Interviewer: The target is a Cro/CI family transcriptional regulator from sulfur-oxidizing symbionts, possibly just one domain of it: MNNRPVLNESLAKAVDLAGGQTNLAKLIGKRQGDIWAWLFRTGVVPTEFLVPIEEAVGHKVTIRELAVGQPGDEEVELLAAANQ

The starting minibinder has 94 residues: DNALKEEALESIAEALLEGYTEDEIVDQIVFLLEDNGVEQVKKNKKRFEKALRVKLKRIIKDLKKAKSDDDKKKIVKKFVSEEELIGFFDDLLQ

Modelled complex:
């Protein structure tokens, strides 16, 4: 029973804010298994669910954070490092 | 509740068709059941994981032998409709 690493930390934050994977899934019209796969298997939230998730959590996690998979501080640092 | 059982069985079917390992399927289903307050899973997690893993190993072996996607769908549909698996979840959710 090894804990799986979370592949999208922003989604994990959204899950916590929504009160669990099942609750977040209900809010966006999906099933818990879809959230599980995005967290632990792909690390990628499909584009069509970025806005619904942000809205579901009261904009406390943004579509940019969900798409990058890292909360804001990591996102800003990555963009600054790219200087492009 | 029948809704939770149906969600578990549907999640297993989809994961099998997507080629998940038995470990992935067990972990996903444990999350589902714990997230929905299933006390037997919380108290007897390792027994549940072992029992589910055994059932999944059998069907994954059969899926490796399947020659077409249609055959895989038939194998999975039969598996999630079997009395043994349905009864396993019925006993768990009671």
């Amino acid at each position: 029973m090894n804990n799986r690493p979370v592949l999208n930390e922003s989604l994990a934050k959204a899950v916590d804010l929504a009160g669990g994977q099942t609750n977040l899934a209900k809010l966006i019209g999906k099933r818990q298994g879809d959230i599980w796969a995005w967290l632990f298997r792909t690390g990628v939230v499909p584009t069509e669910f970025l806005v619904p998730i942000e809205e579901a959590v009261g904009h406390k996690v943004t579509i940019r954070e969900l798409a990058v998979g890292q909360p804001g501080d990591e996102e800003v640092e990555l963009l600054a490092a790219a200087n492009q | 509740d029948n809704a939770l059982k149906e969600e578990a069985l549907e999640s297993i079917a989809e994961a099998l068709l997507e080629g998940y390992t038995e470990d992935e399927i067990v972990d996903q289903i444990v999350f589902l059941l714990e997230d929905n307050g299933v006390e037997q899973v919380k108290k007897n997690k390792k027994r549940f994981e072992k029992a589910l893993r055994v059932k999944l190993k059998r069907i994954i072996k059969d899926l490796k032998k399947a020659k077409s996607d249609d055959d895989k769908k038939k194998i999975v549909k039969k598996f999630v409709s079997e009395e043994e698996l349905i009864g396993f979840f019925d006993d768990l959710l009671q």

Where do they meet?

Designer: The binder's first two helices and the loop between them face a target patch that includes Gln21, Thr22, Gln32, Trp36 and Phe40, along with Arg4, Arg31 and Arg41. All structures and outcomes here are computed, and only experiments could confirm them.

Interviewer: What happens with Tyr20 to Phe? That binder loop residue rests against the target's Trp36 and Arg41.

Designer: By the model, the variant is less likely to bind. Phe keeps both contacts and adds the target's Ala37, but binder Asn36 loses its hydrogen bond to target Thr22. The missing hydroxyl may matter, though the contacts don't show how.

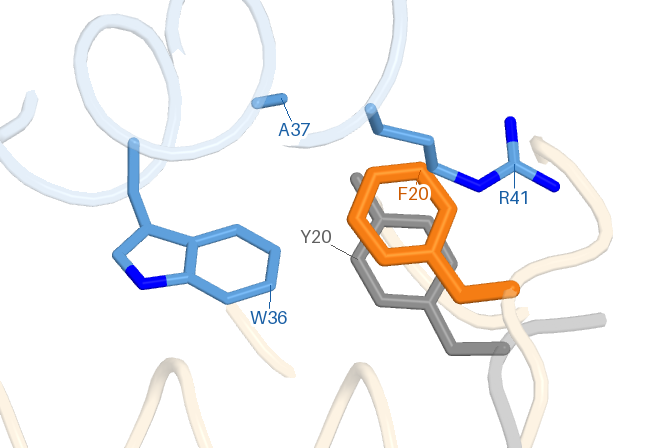
Tyr20 to Phe beside target Trp36, Ala37 and Arg41, with the old side chain gray, the new one orange and the target's residues blue. Each close-up shows one of several predicted models, with close polar atoms joined by dashes; the text counts only contacts that most of the models share.

Interviewer: And Asp23 to Tyr, in helix 2? The Asp has a backbone hydrogen bond with the target's Arg4.

Designer: Predicted binding becomes more likely, and this is now the current lead. Tyr only grazes Arg4, so the contacts leave the gain unexplained.

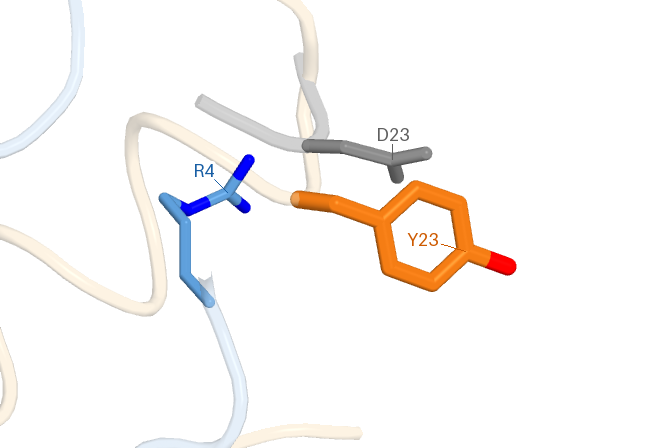
Asp23 to Tyr near the target's Arg4.

Interviewer: Take Tyr23 to Lys with Glu24 to Lys. Tyr23 skims the target's Arg4, while Glu24 lies against its Trp36 and forms a salt bridge with its Arg41.

Designer: That pair is far less likely to bind, and the model cannot place it reliably. Two positive charges near arginines probably repel, but the swaps' effects can't be separated.

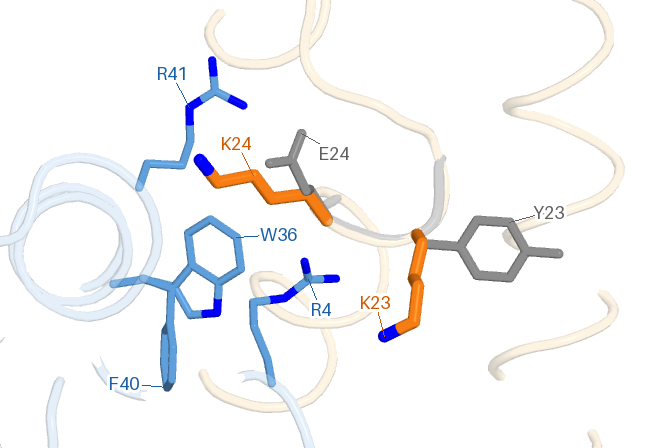
Tyr23 to Lys and Glu24 to Lys, laid onto the earlier pose, with target Arg4, Trp36, Phe40 and Arg41.

Interviewer: What about Phe31 to Leu? This helix 2 ring touches the target's Gln21, Trp36 and Phe40.

Designer: The predicted chance of binding is about the same, so the current lead stays. Leu keeps only Gln21, which suggests the aromatic contacts are dispensable here.

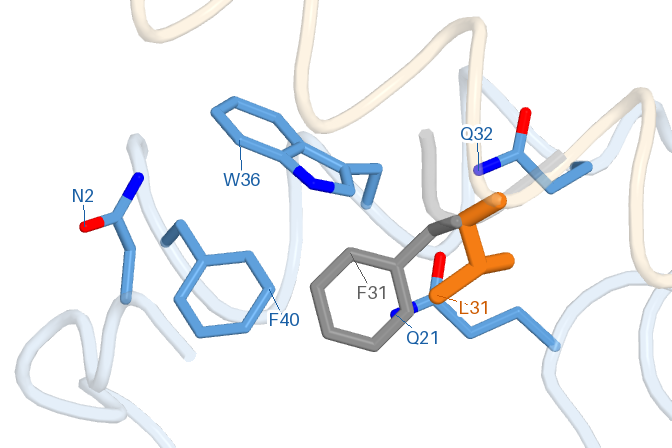
Phe31 to Leu among target Asn2, Gln21, Gln32, Trp36 and Phe40.

Interviewer: Its neighbor leans on the target's Gln32. How does Leu32 to Ser fare?

Designer: The model makes binding much less likely. Ser hydrogen-bonds to Gln32, but binder Gln28 and Asp35 lose backbone hydrogen bonds with target Gln32 and Thr22, respectively. Leucine's nonpolar bulk may keep this stretch seated.

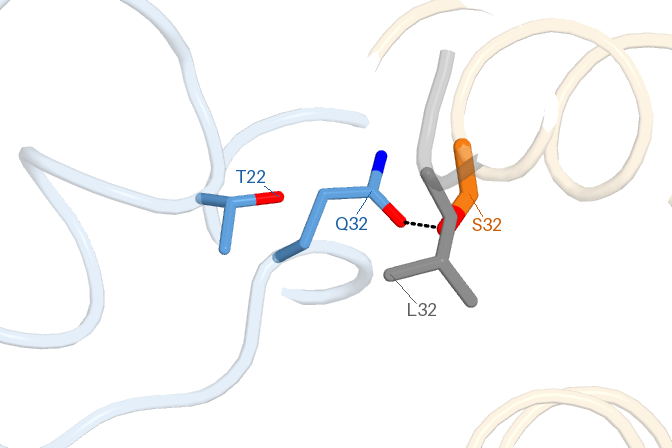
Leu32 to Ser with target Thr22 and Gln32.

Interviewer: Back in the loop, against the target's Trp36 and Arg41, what does Tyr20 to Gln do?

Designer: It leaves the binder far less likely to bind, by the model. Gln reaches Arg41 but not Trp36, presumably because a flexible amide cannot replace a broad ring.

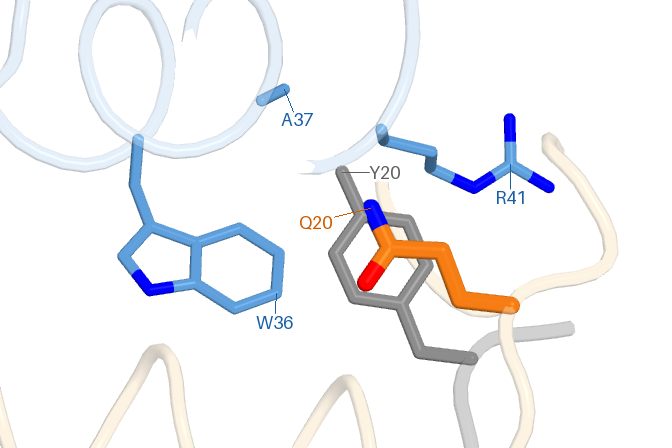
Tyr20 to Gln beside target Trp36, Ala37 and Arg41.

Interviewer: Consider Leu32 to Phe with Glu39 to Lys. Leu32 meets the target's Gln32, and Glu39, in helix 3, has no lasting target contact.

Designer: Binding is predicted to be much less likely. Phe still meets Gln32 and Lys makes no steady contact, but binder Gln28 again loses its backbone hydrogen bond. The ring may fit poorly, although the charge reversal could also contribute.

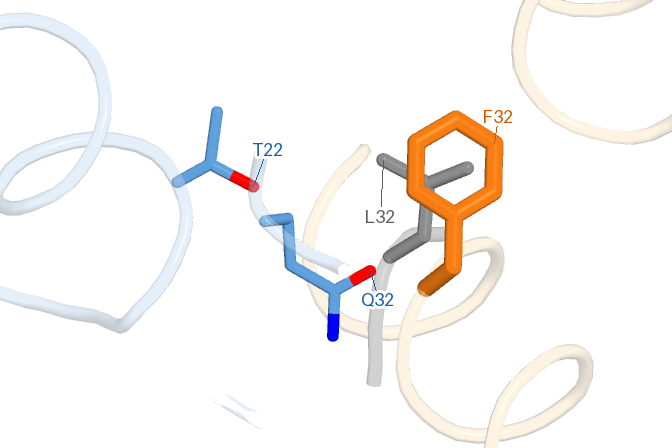
Leu32 to Phe with target Thr22 and Gln32.

Interviewer: How about Gln28 to Leu with Asp35 to Glu, both in helix 2? Gln28 has that bond to the target's Gln32 and touches its Gly33 and Trp36. Asp35 sits by target Gly20, hydrogen-bonding to the backbone of Gln21 and Thr22 and to the Thr22 side chain.

Designer: This variant is less likely to bind in the model. Leu retains only Trp36, and Glu only a hydrogen bond to Thr22. Leu has no polar group and Glu may be too long, so either could be responsible.

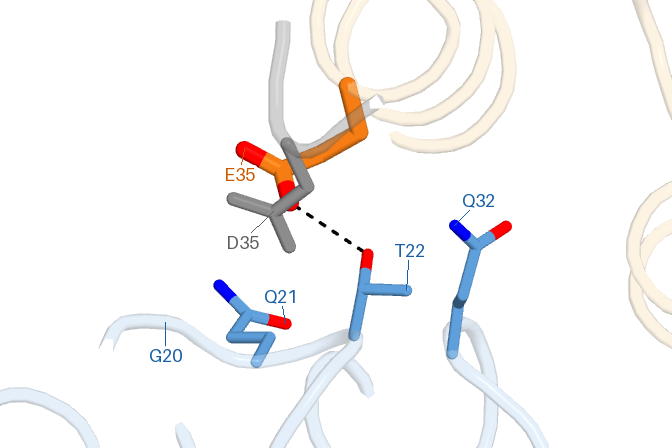
Asp35 to Glu with target Gly20, Gln21, Thr22 and Gln32.

Interviewer: What of Tyr23 to Asp with Phe31 to His? The Tyr brushes the target's Arg4, and the Phe contacts its Gln21, Trp36 and Phe40.

Designer: The model rates this more likely to bind, and both swaps enter the current lead. Asp regains the backbone bond with Arg4, and His keeps the same partners as Phe. Only His31 now differs from the start, so it accounts for the gain over that design. A more polar ring may suit this partly polar pocket.

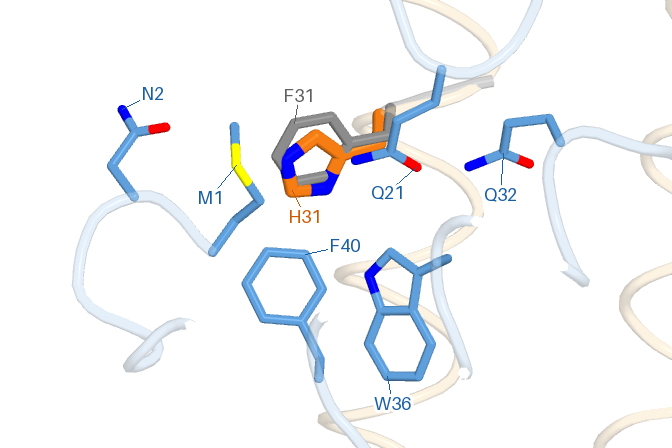
Phe31 to His among target Met1, Asn2, Gln21, Gln32, Trp36 and Phe40.

Interviewer: In helix 1, Glu10 forms a salt bridge with the target's Arg31. What follows from Glu10 to Asp?

Designer: It is about as likely to bind, by the model, and isn't kept. Asp preserves the bridge, although binder Glu14 loses its own to Arg31. Either acid seems to serve at position 10.

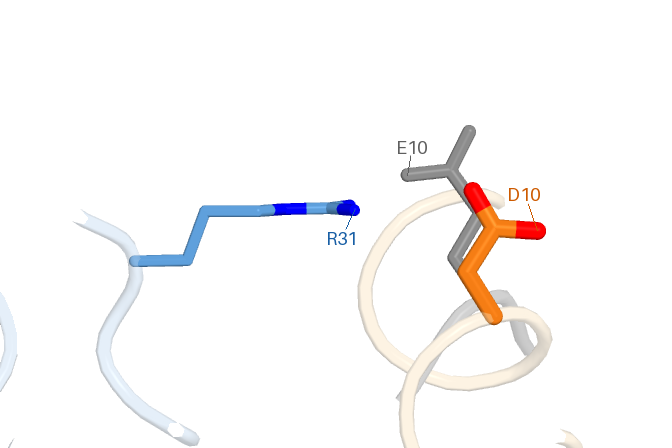
Glu10 to Asp beside the target's Arg31.

Interviewer: And Gln28 to Glu, where the amide bonds to the backbone of the target's Gln32 and lies over its Gly33 and Trp36?

Designer: The modelled likelihood of binding falls sharply. Glu keeps those contacts, and binder His31 merely slips off target Phe40, so contacts explain little. A charge may be costly in such a covered spot.

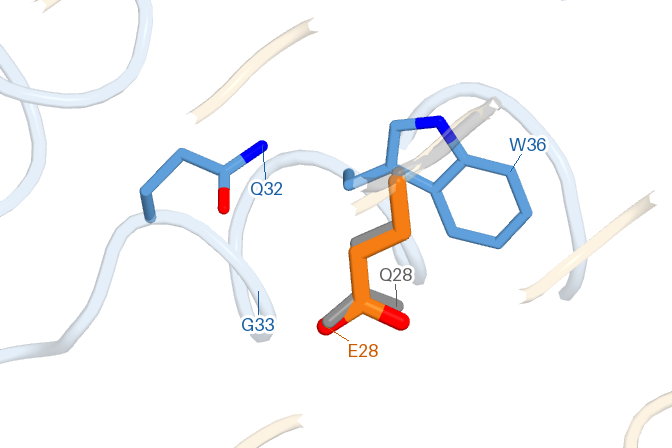
Gln28 to Glu with target Gln32, Gly33 and Trp36.

Interviewer: Lys45, in helix 4, has only faint contact with the target's Met1 and Asn2. What about Lys45 to Pro?

Designer: Binding looks neither much more nor much less likely in the model, so Lys stays. Pro has no steady partner, and binder His31 loses touch with target Trp36 and Phe40. Those contacts appear to count for little.

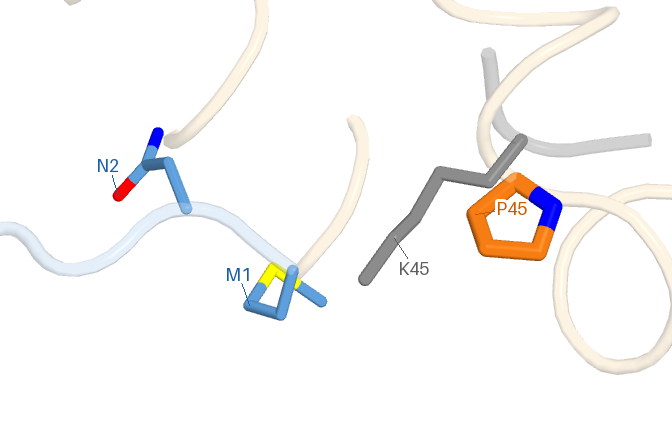
Lys45 to Pro near target Met1 and Asn2.

Interviewer: Suppose we combine Glu24 to Tyr with Gln28 to His. Glu24 pairs with the target's Arg41, Gln28 engages its Gln32 and Gly33, and both touch its Trp36.

Designer: The prediction is that binding becomes far less likely. No dependable pose emerges. Losing the salt bridge or crowding Trp36 with rings could explain it, but neither swap can be singled out.

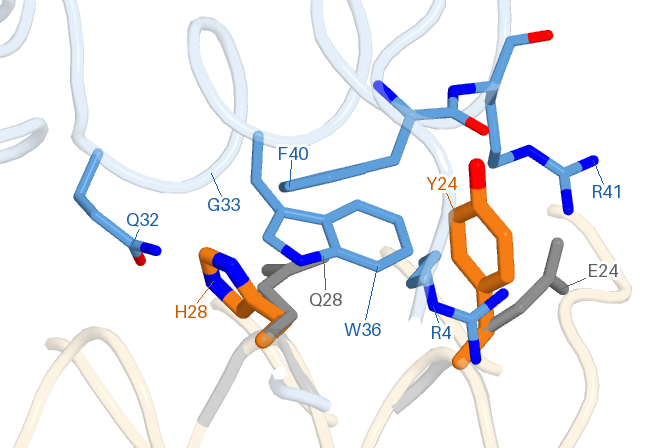
Glu24 to Tyr and Gln28 to His, laid onto the earlier pose, with target Arg4, Gln32, Gly33, Trp36, Phe40 and Arg41.

Interviewer: What about Glu7 to Leu with Tyr20 to His? Glu7, in helix 1, just reaches the target's Arg31 and Gln32, while Tyr20 rests on its Trp36 and Arg41.

Designer: Together they are much less likely to bind, by the model. Leu finds no steady partner, and binder Glu10 loses its bridge to Arg31. His hydrogen-bonds to Arg41 but misses Trp36, echoing Gln at this position, though either swap may contribute.

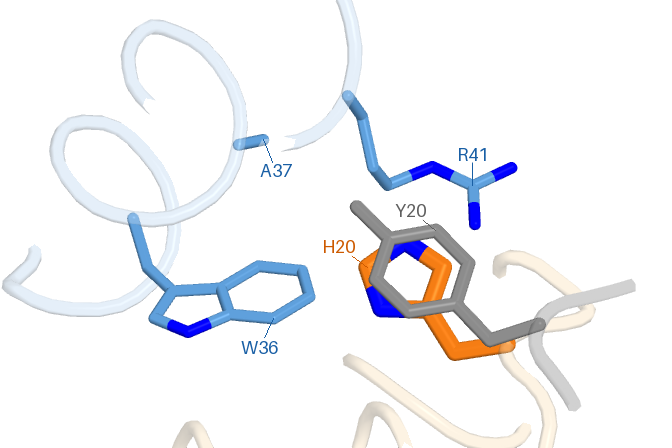
Tyr20 to His beside target Trp36, Ala37 and Arg41.

Interviewer: And Glu24 to Ile alone, at the position touching the target's Trp36 and bridging to its Arg41?

Designer: The model finds it far less likely to bind and leaves its placement uncertain. Every variant lacking this Glu has fared that way, suggesting that the charge pairing anchors the binder.

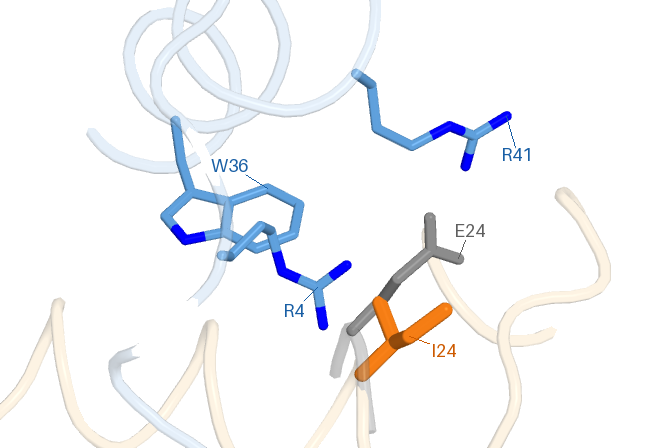
Glu24 to Ile with target Arg4, Trp36 and Arg41.

Interviewer: How does Glu18 to Lys do with His31 to Asp? Glu18, in helix 1, hardly reaches the target's Arg41, and His31 sits against its Gln21, Trp36 and Phe40.

Designer: By the model, binding is more likely, and the current lead takes both swaps. Lys has no steady contact, whereas Asp hydrogen-bonds to the target's Asn2, Gln21 and Trp36. Binder Glu7 also gains a salt bridge to target Arg31, while binder Asp23 loses its bond with Arg4. The new hydrogen bonds plausibly help, but Asp31's share isn't isolated.

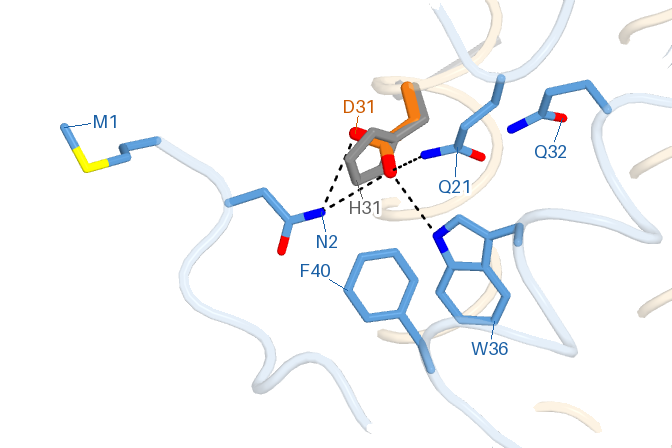
His31 to Asp among target Met1, Asn2, Gln21, Gln32, Trp36 and Phe40.

Interviewer: Which design is best overall?

Designer: That one, which differs from the start only by Glu18 to Lys and Phe31 to Asp. It has a confidently modelled interface and is predicted to be far more likely to bind than the start: DNALKEEALESIAEALLKGYTEDEIVDQIVDLLEDNGVEQVKKNKKRFEKALRVKLKRIIKDLKKAKSDDDKKKIVKKFVSEEELIGFFDDLLQ

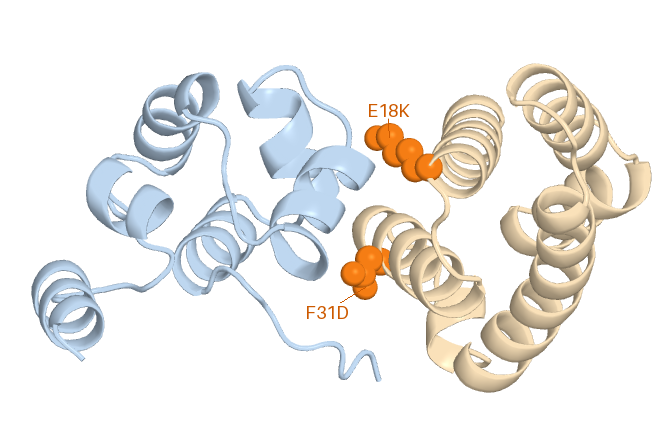
The final complex, with the target pale blue, the binder pale orange and the side chains that differ from the start as orange spheres.

Interviewer: So what does this target want from a binder?

Designer: The predictions favor acids facing its arginines: the binder's Glu24 at Arg41 above all, with Asp27 at Arg4, and Glu7, Glu10 and Glu14 at Arg31. Around the target's Trp36, they favor tyrosine at binder position 20, neutral glutamine at 28 and a polar residue at 31, where Asp can accept hydrogen bonds. The binder's Leu32 supplies a medium-sized nonpolar contact with target Gln32, while its Asp35 and Asn36 hydrogen-bond to target Thr22.

They argue against removing the acid at 24, adding one at 28, replacing Tyr20 even with Phe, or shrinking Leu32 to Ser. Enlarging Leu32 and lengthening Asp35 also look risky, though each appears only alongside another swap.